# Minibinder variants against a Flavobacterium FecR family protein

Target sequence: MKVTPELLKKYASHQCSEQEKEIVDQWLNVTNQTEDEEEIPASDFLEEKMWGTIKETIVDEPERNPNIFQKTTPWAIAASIALLIGLGIFKKSFSSANNPEKILVCQTLVREMKNITLSDGTVVHLNANSTLKIPEKFATNNRKVSLEGEAYFEVAKDSLRPFTIQTKKSETTVLGTKFNLSAYTKEPTTLTLDEGKVSFKDKKNKTKPLIVLPNEQVILDDKSLVKTTVNTKYYKGWMNNTLYFNNESFLEIANKIERIYDVTIYIKKHQLKNQFYKGEFENPEIGTLLDDLSFVLKFRYEIKGNDIIIY

Starting binder sequence: MKKSKTLRVPLEIKVDGQWKDYEIIIKYESEEDAKETVKKLYEKGIISKELFELLIDIILLIFKR

All structures and binding outcomes here were computed from modelled interfaces, and none was measured.

## p.Glu23Lys, p.Tyr28Lys and p.Leu61Phe

The predicted effect of these mutations on binding was strongly negative, and the parent sequence was kept. In the parent, binder Glu23 had paired its backbone with target Lys227, Tyr28 had hydrogen-bonded to target Asn32, and Leu61 had rested against target Tyr11. The variant could not be placed reliably on the target. A new lysine beside Lys227 may have been repelled, but no mutation could be singled out.

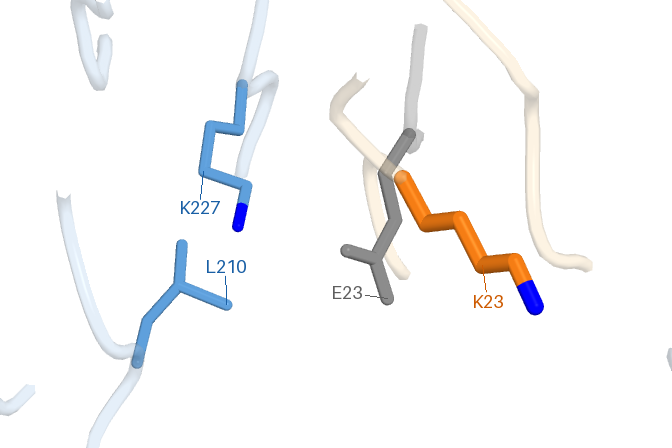
The p.Glu23Lys mutation overlaid on the parent's pose near target Leu210 and Lys227, with the old side chain gray, the new one orange and target residues blue. Only one of the repeated predictions is pictured each time, with dashes for its possible hydrogen bonds; the description keeps to bonds found in a majority of the models.

## p.Lys27Phe

Once p.Lys27Phe was introduced, the predicted interaction strengthened, and this variant became the parent sequence. Lys27, on the binder's second strand, had formed a salt bridge with target Glu35. Phenylalanine kept the backbone hydrogen bond to target Lys223 and settled against Asn205, Thr207, Lys223 and Leu225. Covering these side chains with a ring apparently outweighed losing both the salt bridge and binder Ser4's backbone bond to Glu35.

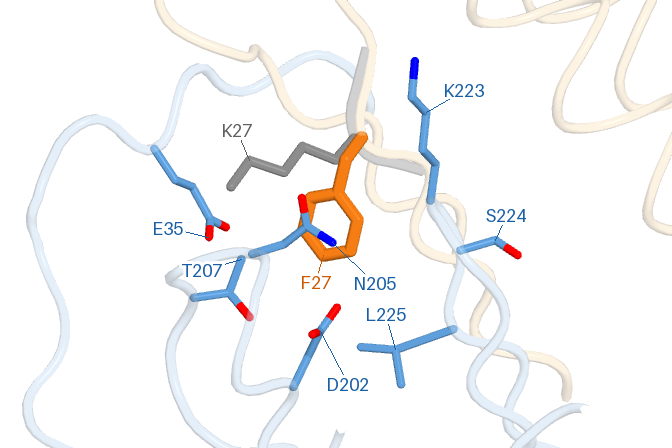
The p.Lys27Phe mutation with target Glu35, Asn205, Thr207, Lys223 and Leu225.

## p.Tyr22Phe, p.Leu54Val and p.Lys64Met

These three mutations gave a far worse predicted binder and were discarded. Binder Phe22 lay against target Val226 and Thr228 as tyrosine had, but neighboring Lys20 and Asp21 lost their hydrogen bonds to target Thr229 and Thr228. In the second helix, the shorter Val54 reached target Pro5 but no longer Leu8, while Met64 lost lysine's faint contact with target His14. Loosened strand pairing may have contributed, though no mutation was tested alone.

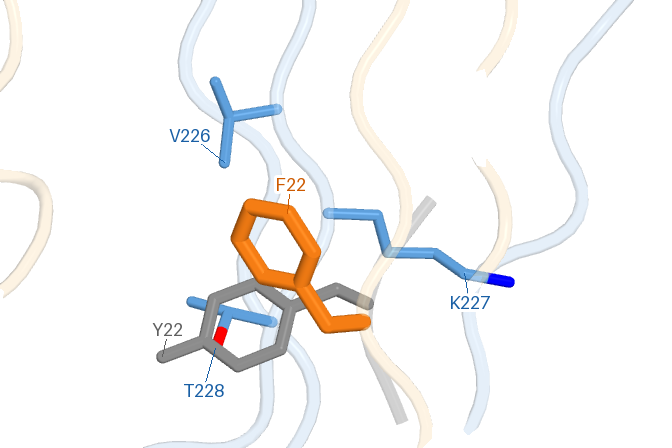
The p.Tyr22Phe mutation with target Val226, Lys227 and Thr228.

## p.Lys3Glu, p.Ile24Gln and p.Glu43Pro

The predicted consequence of this combination was greatly weakened binding, so the parent sequence stood. Binder Ile24 had made a hydrophobic contact with target Val226, whereas Lys3 and Glu43 had only grazed the target. No dependable complex emerged for the variant. Polar glutamine may have suited Val226 poorly, or proline may have disrupted the binder's first helix.

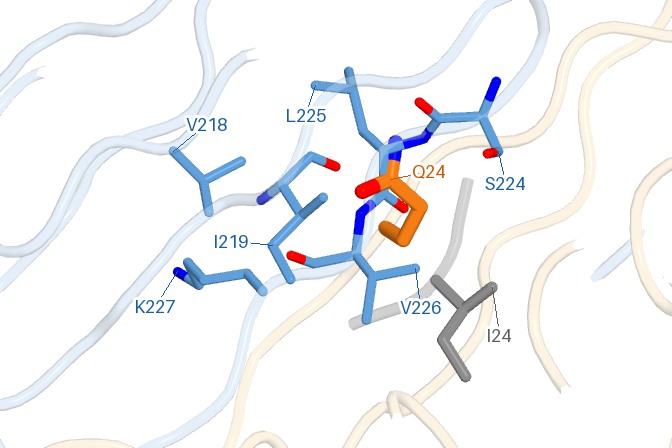
The p.Ile24Gln mutation overlaid on the parent's pose near target Ile219, Ser224, Leu225 and Val226.

## p.Leu61Met

Predicted binding after p.Leu61Met was on par with that of the parent sequence, which was retained. From the binder's second helix, Leu61 had contacted target Tyr11, Ala12 and Leu28. Methionine kept these partners and also reached Leu8. This helical patch of the target seemed to accept either nonpolar side chain, with no evident reward for the extra reach.

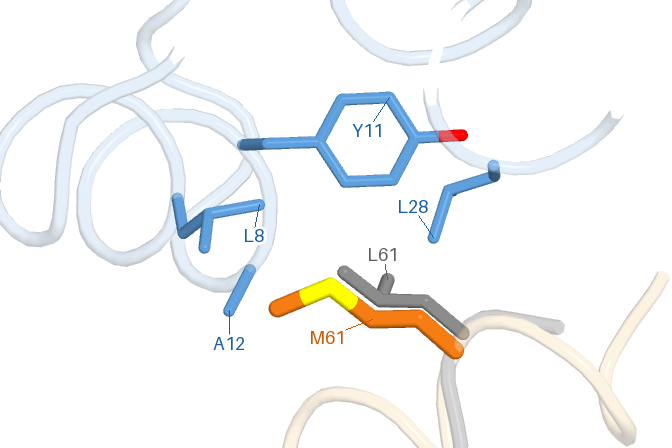
The p.Leu61Met mutation with target Leu8, Tyr11, Ala12 and Leu28.

## p.Pro10Glu, p.Leu11Ile and p.Glu23Leu

The effect of these mutations on predicted binding was positive, and all three entered the parent sequence. In the binder's first strand, Pro10 and Leu11 had only brushed target Trp27. Glu10 made no lasting contact, but Ile11 met target Pro5. Leu23 gave up glutamate's salt bridge to target Lys227, kept the backbone bond and side-chain packing there, and added Leu210. The new hydrophobic contacts plausibly helped, although the individual contributions were unresolved.

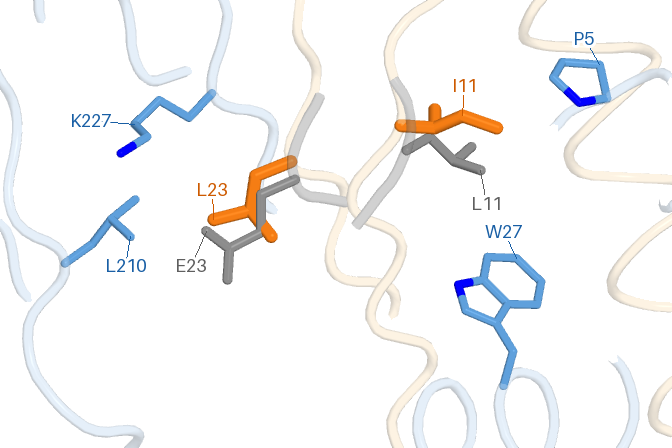
The p.Glu23Leu and p.Leu11Ile mutations with target Pro5, Trp27, Leu210 and Lys227.

## p.Val9Ile, p.Tyr22Thr and p.Lys64Glu

With these mutations in place, the predicted interaction weakened, and the variant was dropped. Binder Ile9 added target Thr31 to valine's contact with Trp27, and position 64 stayed clear of the target. Thr22 hydrogen-bonded to target Thr228 but lost the ring's packing across Val226 and Thr228. As in the Phe22 variant, binder Asp21 lost its bond to Thr228, suggesting that tyrosine helped hold this end of the strand.

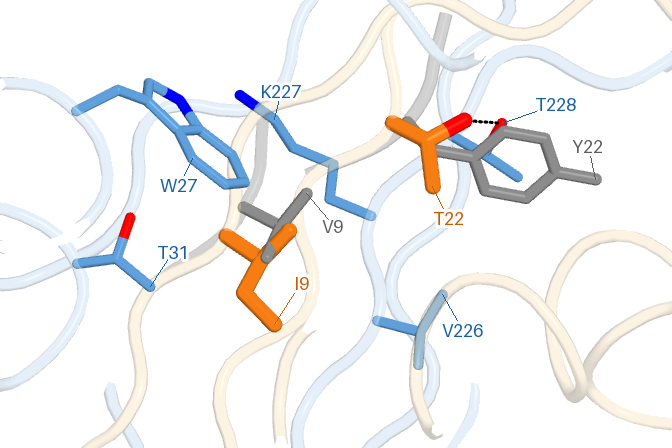
The p.Tyr22Thr and p.Val9Ile mutations with target Trp27, Thr31, Val226 and Thr228.

## p.Lys3His, p.Ile24Tyr and p.Leu41Ala

This set yielded a worse predicted binder and was not carried forward. Binder position 3 remained peripheral. Tyr24 spread over target Ser224, Leu225 and Val226, where isoleucine had met Val226 alone. In the first helix, however, Ala41 lost leucine's contact with Val226 and scarcely reached Ser224, and binder Ile46 also came away from Val226. The larger ring probably failed to replace the close aliphatic packing around that valine.

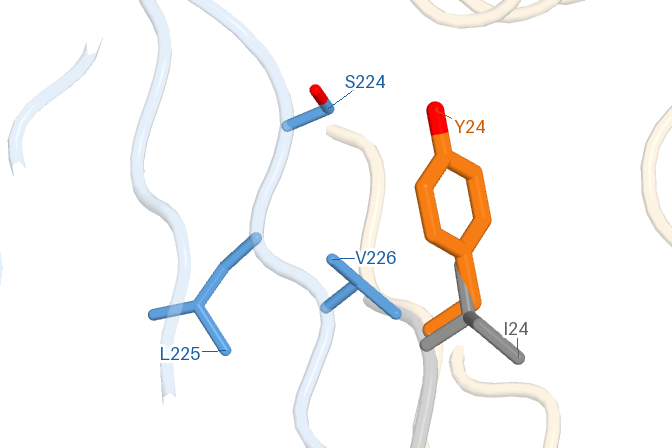
The p.Ile24Tyr mutation with target Ser224, Leu225 and Val226.

## p.Ile58Thr

The modelled consequence of p.Ile58Thr was preserved binding, and the parent sequence was left unchanged. Ile58, in the binder's second helix, had touched target Leu8 and Trp27, while the smaller, more polar threonine retained only Trp27. Binder Ile62 also lost target Leu28. New contacts elsewhere, including binder Ile11 with target Val3 and Ile13 with Pro5, may have compensated.

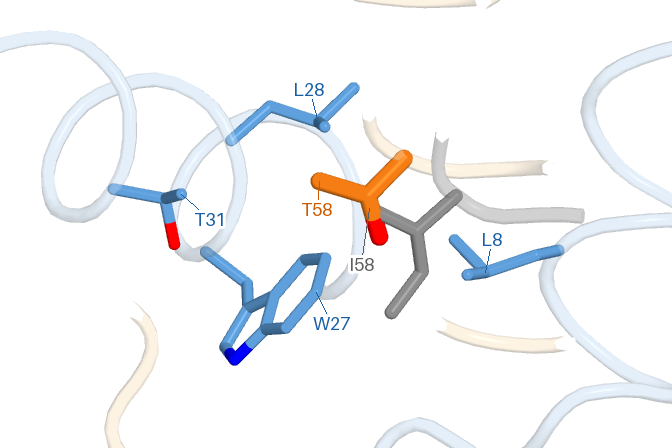
The p.Ile58Thr mutation with target Leu8, Trp27, Leu28 and Thr31.

## p.Ile25Tyr, p.Asp57Leu and p.Ile62Val

Predicted binding after these mutations was better than that of the parent sequence, which the variant replaced. Binder Tyr25 kept isoleucine's backbone bond and packing with target Leu225. Val62 held target Asn32 but lost Leu28, and binder Leu23 slipped off Leu210. Asp57 had made no persistent contact, whereas Leu57 lay against target Leu8 and Lys9. Extending the second helix's nonpolar face was a plausible source of the gain, though it was not isolated.

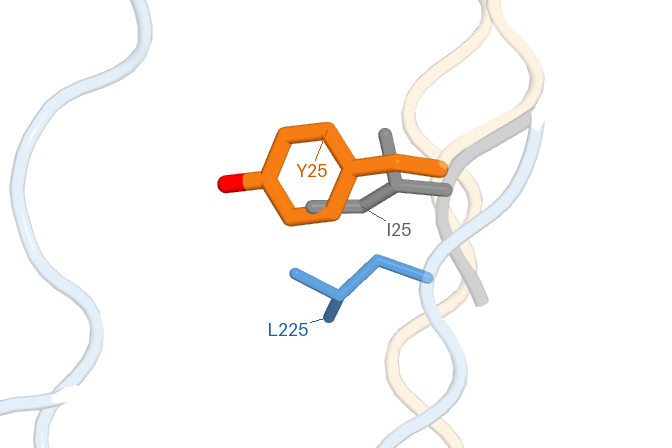
The p.Ile25Tyr mutation with target Leu225.

## p.Met1Ser, p.Ile13Ala and p.Leu54Thr

The predicted effect of these mutations was neutral, and none was adopted. Binder positions 1 and 13 had no stable target contact before or after. Thr54 met target Pro5 as leucine had, suggesting that a smaller side chain sufficed there. Binder Arg65 lost its hydrogen bond to the backbone of target Asp25 without an evident net cost.

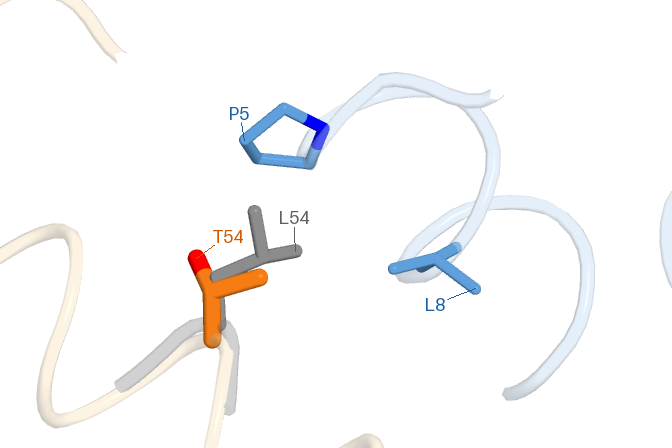
The p.Leu54Thr mutation with target Pro5 and Leu8.

## p.Ile24Pro

Once p.Ile24Pro was introduced, the modelled interaction weakened sharply, and the parent sequence was kept. Proline lost isoleucine's contact with target Val226 and only skimmed Leu225. Binder Lys20 and Asp21 lost their bonds to target Thr229 and Thr228, and binder Arg8 moved close to the like-charged target Lys208. Proline's constrained backbone probably distorted the second strand, between residues that paired with the target's strand.

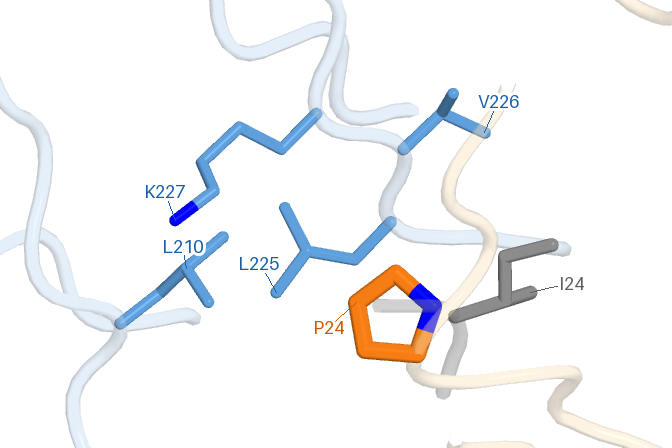
The p.Ile24Pro mutation with target Leu210, Leu225, Val226 and Lys227.

## p.Ser4Thr, p.Glu12Val and p.Tyr25Leu

These mutations brought essentially no change in predicted binding and were not retained. Binder Thr4 gained a backbone hydrogen bond with target Glu37, while Val12 gave up the salt bridge to target Lys2, and Thr6 lost its backbone bond to target Gln33. Leu25 engaged target Leu225 as tyrosine and isoleucine had, suggesting that this position needed strand pairing and a hydrophobic surface more than a ring.

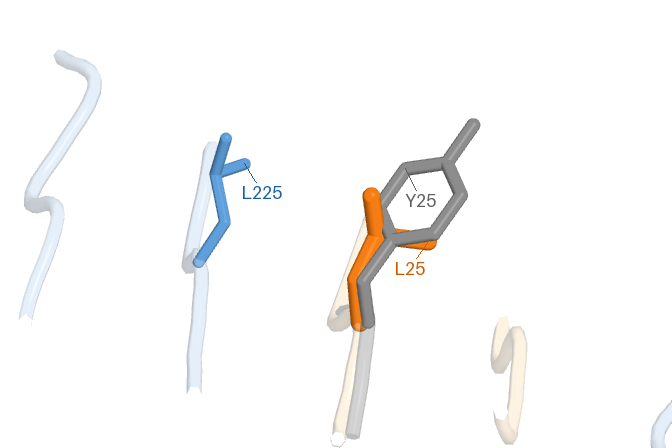
The p.Tyr25Leu mutation with target Leu225.

## p.Leu7Met, p.Glu10Asp and p.Ile26Phe

The predicted consequence of this set was weakened binding, and the parent sequence stood. Binder Met7 kept target Thr31 but lost leucine's contact with Asn32, and neighboring Arg8 lost Gln33. Asp10, like glutamate, hardly reached target Trp27. Phe26 pressed against target Ser224, which isoleucine had only brushed. A looser first strand or crowding by the ring may have been responsible, but the contacts did not settle which.

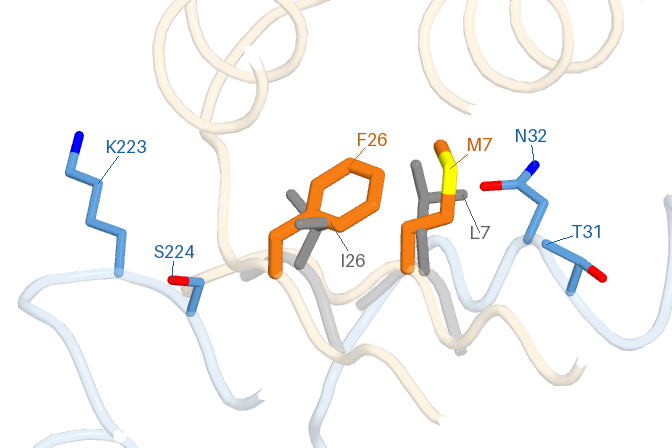
The p.Leu7Met and p.Ile26Phe mutations with target Thr31, Asn32, Lys223 and Ser224.

## Final design and what the predictions favored

The best design carried p.Pro10Glu, p.Leu11Ile, p.Glu23Leu, p.Ile25Tyr, p.Lys27Phe, p.Asp57Leu and p.Ile62Val. It was predicted to bind far better than the starting binder, with a confidently modelled interface.

Final binder sequence: MKKSKTLRVEIEIKVDGQWKDYLIYIFYESEEDAKETVKKLYEKGIISKELFELLILIILLVFKR

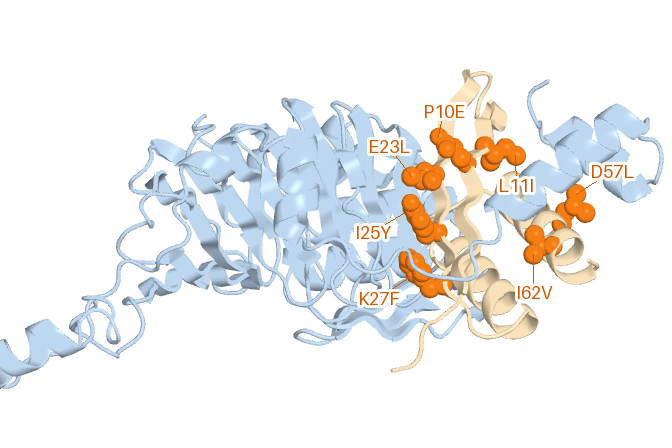
The final complex, with the target pale blue, the binder pale orange and side chains that differ from the start as orange spheres.

The predictions favored a binder that gripped two regions of the target. Along target Lys223 to Thr229, they favored an intact strand with backbone pairing at binder positions 23, 25 and 27, and hydrophobic side chains on it. Phe27 was the only improvement isolated by a single mutation. Leu23 featured in an improved variant, and position 25 accepted isoleucine, tyrosine or leucine. Binder Tyr22, Ile24, Leu41 and Ile46 enclosed target Val226.

At the target's N-terminal region, the predictions favored backbone bonds from binder Thr6 and Arg8 to target Gln33 and Thr31. Nonpolar side chains at binder positions 7, 9, 11, 57 and 61 covered the surface around target Pro5, Leu8, Tyr11, Trp27 and Thr31. This side tolerated threonine at binder 54 or 58 and methionine at 61.

The clearest thing to avoid was proline at binder position 24. Every other variant that replaced Tyr22, Ile24 or Leu41 also had worse predicted binding, although each carried additional mutations. The salt bridges from binder positions 12, 23 and 27 appeared dispensable, so the predictions favored preserving strand pairing and hydrophobic packing ahead of those charges.